# Fitting a helical minibinder to an Fe2OG dioxygenase domain

A phenylalanine sits in a loop near the start of our target, offering its aromatic ring beside a set of strands rich in hydrophobic side chains. The target is an Fe2OG dioxygenase domain-containing protein, and our 71-residue minibinder lays two helices against this site. Every structure and binding effect we discuss is computed, and none is measured.

The target: MSFVKKLFRWSRGRQKSGYDKMLLCGAFWPIKFDVYLLKFPKGSEIPPHTDHVKDGQHYRLNIMLKKADIGGEFICSSLIFETERIKLFRPDISKHQVSKVEKGNRYILSIGWIKNKI

The starting binder: PSKEERRKKALSMLSEGIPRMERILEALKELAEKLEGVDEELLEIAERAYNDVLAIKNGMKARKAELEAQQ

Predicted structure:
């Protein structure tokens, strides 16, 4: 499916996690980047993991748009920058998780890019 | 790295990032237009995202101007 045909469509996130993602925009050149809207309904969770990449360094900026009423906490072993609502990290090397959403919906704007090593 | 090397790298990152924020704002505006009269909850989320990205872009522009003034 072409990149344009995927825009503004919900698809499943990680297997068995229960969250959904919607591609908003992205590019392959001059840098690879993606922008997703993420929805974490009740019952969704992401276990501790890393997202290994073949080449380069994966950076991800997460912006909290709506907190779940209960649960849905983002936990990361190493953050580059954080505020109450903004988390910048390396998913390729930092172990991260989202605790189970027990009540409400959690929404995140997720901006990722790959920085090539020169 | 030296202070000048860090400053130059920061300017490069800001210069690349600002157009990316603008692309995100355009995508969020398009999404909000599609959601008008369709999904009120998701429309509010898209509007929140737009405002947050706009604030980030404006902060990046202000920081870029600050660093350029040190040249």
């Amino acid at each position: 499916m072409s990149f344009v045909k995927k825009l503004f469509r919900w698809s499943r996130g990680r297997q068995k996690s229960g969250y959904d993602k919607m591609l908003l925009c992205g590019a392959f050149w001059p840098i690879k980047f993606d922008v997703y809207l993420l929805k974490f309904p009740k019952g969704s969770e992401i276990p501790p993991h890393t997202d290994h990449v073949k080449d380069g360094q994966h950076y991800r900026l997460n912006i909290m748009l709506k907190k779940a009423d209960i649960g849905g906490e983002f936990i990361c072993s190493s953050l580059i920058f954080e505020t109450e609502r903004i988390k910048l990290f390396r998913p390729d090397i930092s172990k991260h998780q989202v605790s189970k959403v027990e009540k409400g919906n959690r929404y995140i704007l997720s901006i990722g890019w790959i920085k090539n090593k020169i | 790295p030296s202070k000048e090397e860090r400053r130059k790298k920061a300017l490069s990152m800001l210069s690349e990032g600002i157009p990316r924020m603008e692309r995100i704002l355009e995508a969020l505006k398009e999404l909000a237009e599609k959601l008008e009269g369709v999904d009120e909850e998701l429309l509010e989320i898209a509007e929140r995202a737009y405002n947050d990205v706009l604030a980030i872009k404006n902060g990046m522009k202000a920081r870029k101007a600050e660093l350029e003034a040190q040249q």

Each mutant is made from the best design so far, which we call the template, and is judged against it.

## I56S

We begin with I56S, and predicted affinity decreases sharply. On the binder's second helix, I56 rests against target I63. Serine finds no steady partner, and binder D52 loses its hold on I63 as well. A short polar group seems a poor cover for this hydrophobic spot.

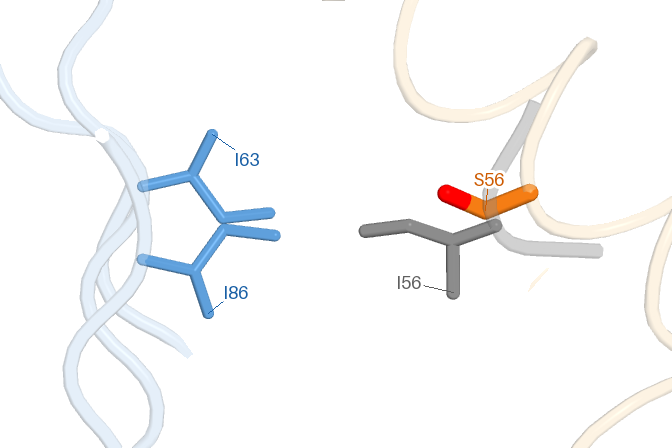
I56S beside target I63 and I86, with the old side chain in gray, the new one in orange and target residues in blue. Dashes in these pictures mark polar contacts in a single prediction; the text follows the consensus of the predictions, so the two can differ.

## R23P

R23P, on the first helix, is predicted to impair binding severely. The arginine hydrogen-bonds to the backbone of target G26 and lies against target F33, whereas proline only grazes target C25 and F33. Proline also lacks a backbone amide hydrogen, so it may disturb the helix.

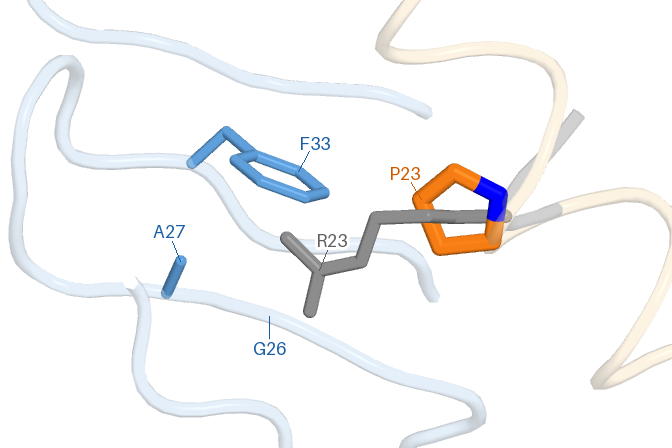
R23P with target G26, A27 and F33.

## R20Y

With R20Y, one turn earlier, the modelled interface deteriorates. Arginine leans on target I31, and tyrosine keeps that contact while adding target F33. The contacts alone do not explain the loss.

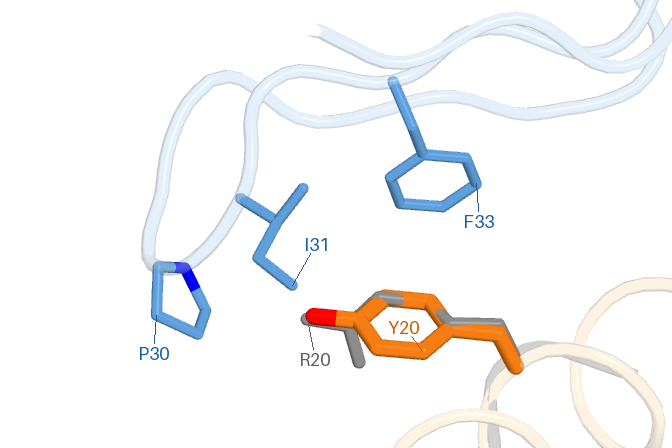
R20Y near target P30, I31 and F33.

## R48E

Reversing a charge on the second helix with R48E greatly decreases predicted affinity. The arginine sits near the like charge of target R85, and glutamate makes a salt bridge there while still touching target L65. But it cannot donate arginine's hydrogen bond to the L65 backbone, which may matter more than the charge pairing.

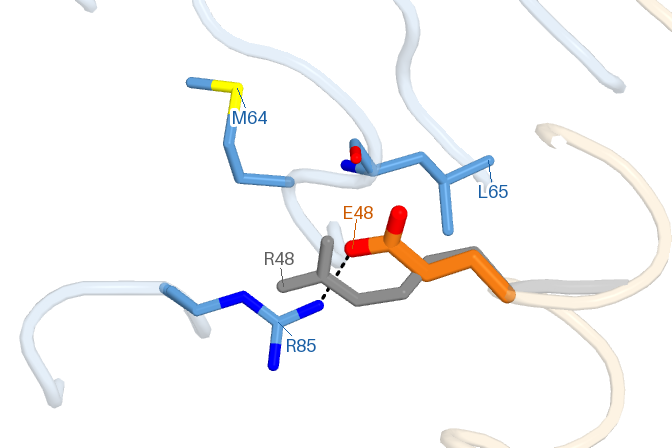
R48E alongside target M64, L65 and R85.

## R20T

The modelled interface deteriorates badly with R20T. Threonine meets target F33 instead of target I31, which binder E16 now contacts. Binder R23 also loses its hydrogen bond to target G26. Since tyrosine fares poorly too, arginine's reach or charge may be useful at this position.

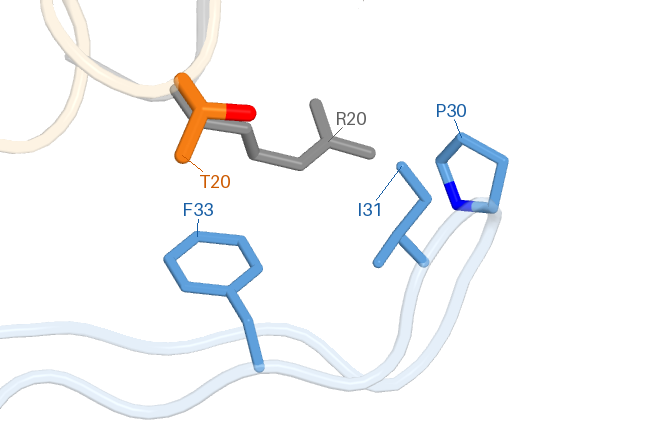
R20T with target P30, I31 and F33.

## A49G

A49G increases predicted affinity, and this mutant becomes the template. Alanine on the second helix presses against target L65, while glycine just brushes target L65 and L109. Glycine usually costs a helix some stability, but removing the methyl group perhaps lets this one settle more comfortably against the leucines.

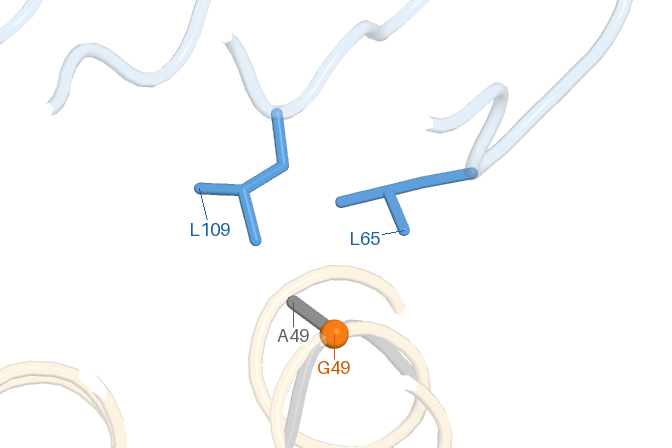
A49G opposite target L65 and L109.

## R23Q

R23Q is predicted to impair binding. Glutamine gives up the hydrogen bond to target G26 and only skims target C25 and F33, while binder E16 replaces binder R20 against target I31. Glutamine suits a helix well, so arginine's own contacts probably contribute something here.

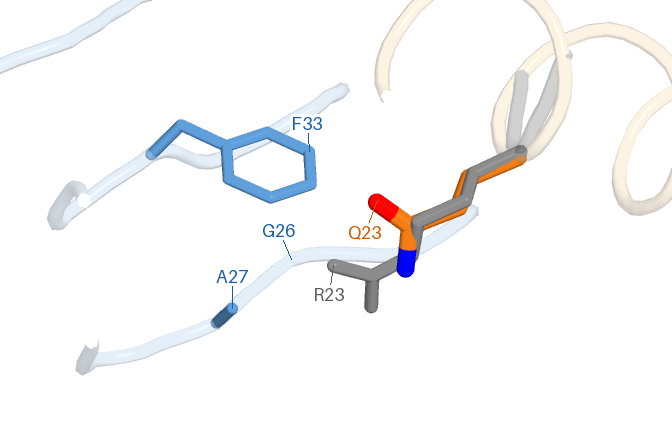
R23Q near target G26, A27 and F33.

## I56E

Predicted affinity decreases steeply with I56E. In this template the isoleucine makes only light contact with target I63, and glutamate makes similarly light contact with target I86. Little packing is lost, so the cost may come from placing a charge among hydrophobic side chains.

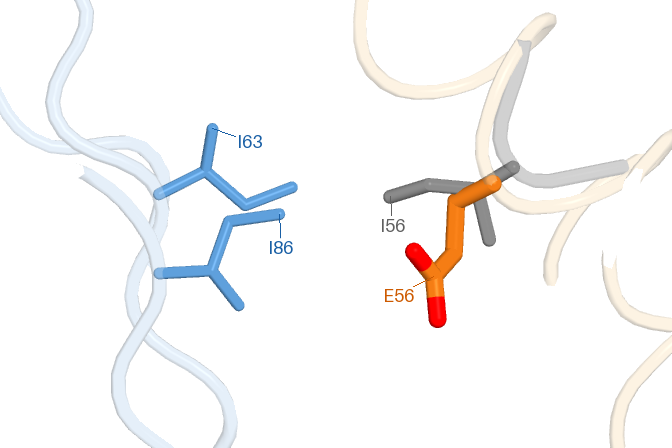
I56E beside target I63 and I86.

## R48Y

R48Y makes the modelled interface deteriorate greatly. Tyrosine removes the like-charge pairing with target R85, but it scarcely reaches target L65 and loses the backbone hydrogen bond. Both replacements at this position sacrifice that bond, which supports the idea that it anchors the second helix.

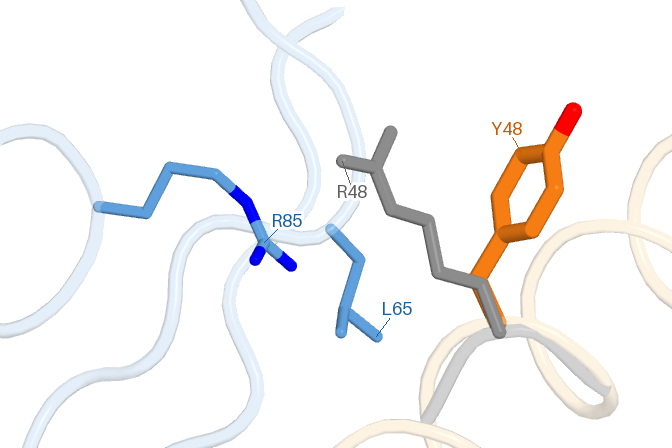
R48Y with target L65 and R85.

## I24T

I24T, on the first helix, is predicted to improve binding, and we carry it forward with A49G. Isoleucine contacts target V35 and I111, while threonine keeps only V35. Around it, binder R20 gains target W113, binder M21 gains target I111, and binder L28 gains target L109. The smaller side chain plausibly makes room for its neighbours to engage.

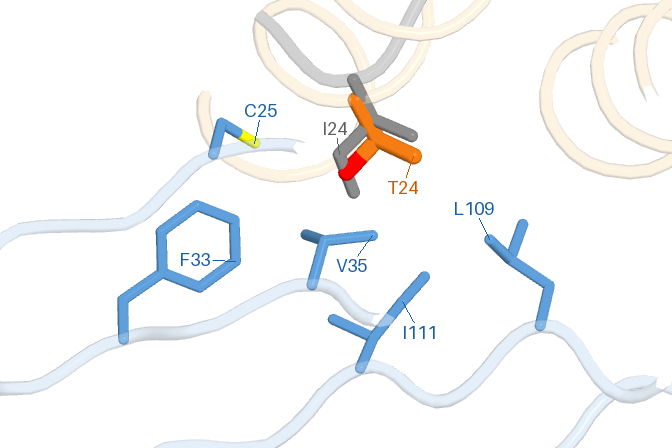
I24T among target C25, F33, V35, L109 and I111.

## G49D

With G49D, predicted affinity decreases heavily. Glycine lies at the edge of contact with target L65, and the mutant cannot be placed reliably on the target, so we have no new contacts to read. A charged group would presumably fit poorly beside a leucine where glycine is favored even over alanine.

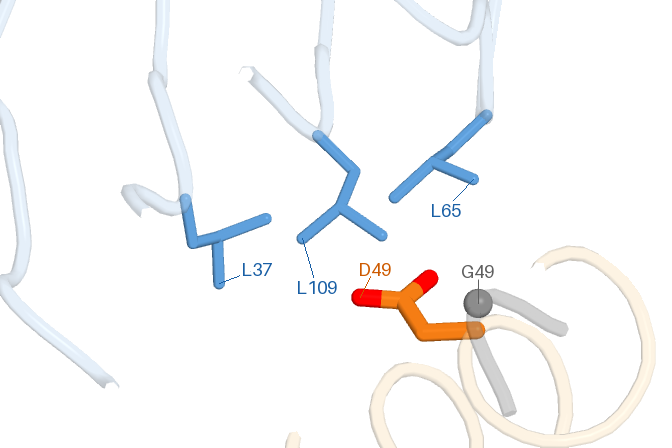
G49D with target L37, L65 and L109.

## I56V

I56V leaves predicted affinity essentially unchanged, so the template stays. Isoleucine now rests on target I63 and I86, and valine lightly touches these and target L61. Elsewhere, binder T24 gains target I111 and binder R48 meets the like-charged target R85, while binder R20 leaves target W113. Set beside serine and glutamate, valine suggests that hydrophobic character matters more here than exact size.

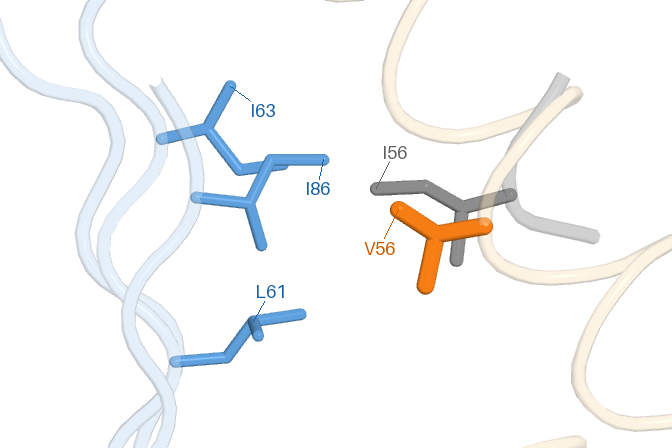
I56V near target L61, I63 and I86.

## L42S

The modelled interface deteriorates with L42S. This second-helix leucine lies against W10 in a target loop, and serine holds no lasting contact. Binder I45 picks up target L37, but binder R23 loses its hydrogen bond to target G26. Uncovering the tryptophan's nonpolar face is a likely cost.

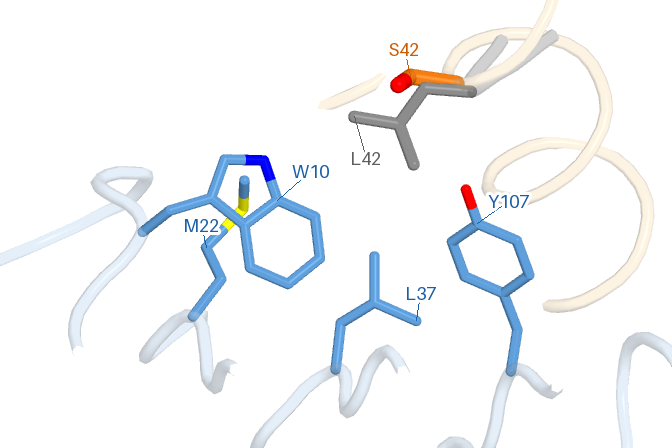
L42S with target W10, M22, L37 and Y107.

## M13D

Predicted affinity increases with M13D, which joins the template. On the first helix, methionine hardly touches target K115, whereas aspartate forms a salt bridge with it. That pairing apparently outweighs two other changes: the positive binder K9 comes near the same lysine, and binder R23 loses its hydrogen bond to target G26.

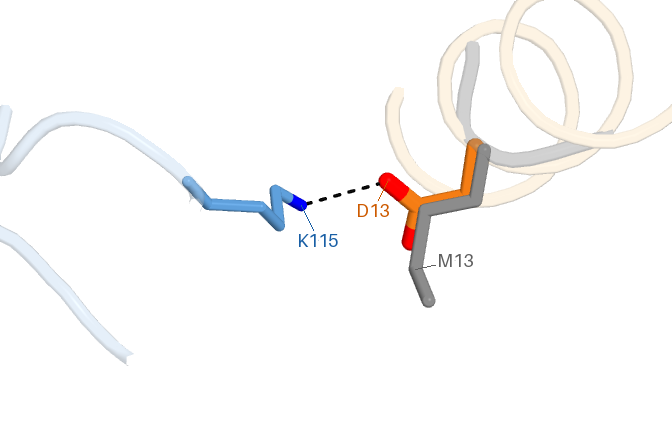
M13D beside target K115.

## L28N

L28N is predicted to make little difference to binding, and we keep the leucine. It sits on the first helix against target L24 and L109, both of which asparagine merely grazes. Binder L31 gains contact with target L24, which may compensate.

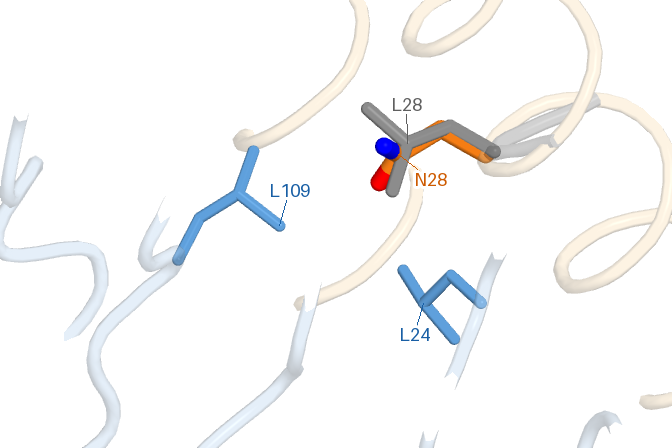
L28N facing target L24 and L109.

## E16N

With E16N, predicted affinity holds about level, and the template is unchanged. The first-helix glutamate has no consistent partner, while asparagine reaches target I31. An added contact need not bring a predicted gain.

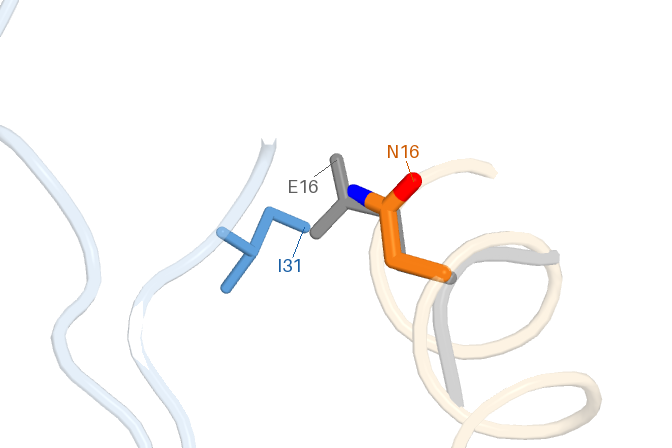
E16N next to target I31.

## R23Q

On the present template, R23Q is predicted to impair binding severely. Arginine's packing against target F33 gives way to glancing contacts with target C25 and F33, and binder I56 loses target I86. This template already lacks the hydrogen bond to target G26, so that bond cannot be the whole story. Weaker contact with the F33 ring accompanies every replacement here and is the likelier common cause.

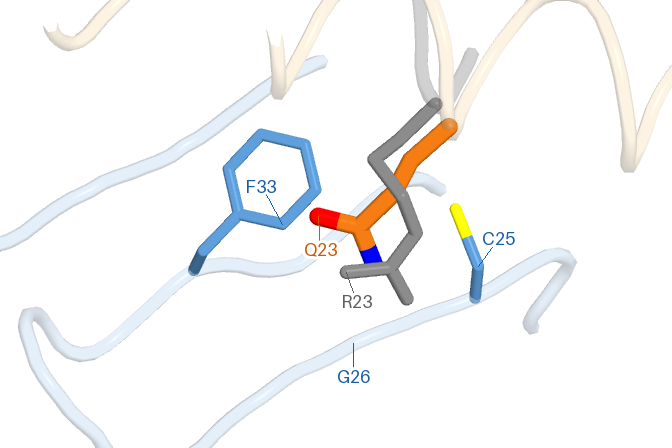
R23Q with target C25, G26 and F33.

## M13D+I24T+A49G

The best design overall carries M13D+I24T+A49G. Its modelled interface improves greatly on the starting one and is predicted with confidence.

Its sequence: PSKEERRKKALSDLSEGIPRMERTLEALKELAEKLEGVDEELLEIAERGYNDVLAIKNGMKARKAELEAQQ

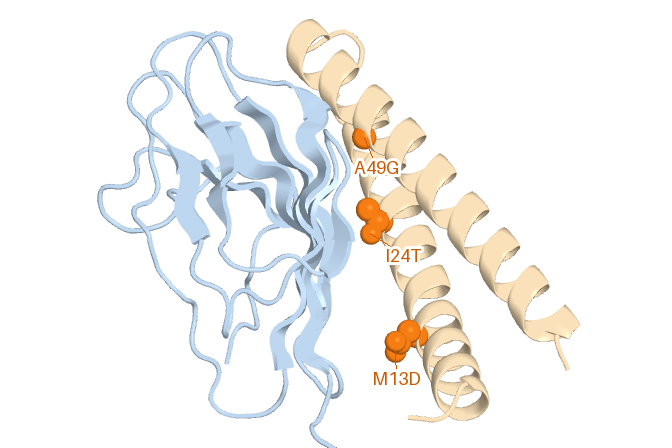
The whole final complex, with the target in pale blue, the binder in pale orange and the M13D+I24T+A49G positions as orange spheres.

So what does this target want from a binder? The predictions favor hydrophobic cover for its strands and loops. On the first helix, binder M21 meets target I111, binder A27 meets target L24 and C25, and binder E30, L31 and K34 gather around target F8, our opening phenylalanine. On the second, binder L42 covers target W10, binder I45 lies on target L65 and Y107, and an isoleucine or valine at binder position 56 faces target I63 and I86.

Around that core, they favor arginines at binder positions 20 and 23, lying against target aromatic rings, and at 48, bonding to the target L65 backbone. An aspartate at binder position 13 suits target K115. Binder E41 and D52 also form salt bridges, with target K66 and R85, though no mutant tests them.

Finally, the predictions favor small residues at binder positions 24 and 49, namely threonine and glycine. They argue against replacing those arginines, against serine at 42, against polar or charged side chains at 56, and against aspartate at 49.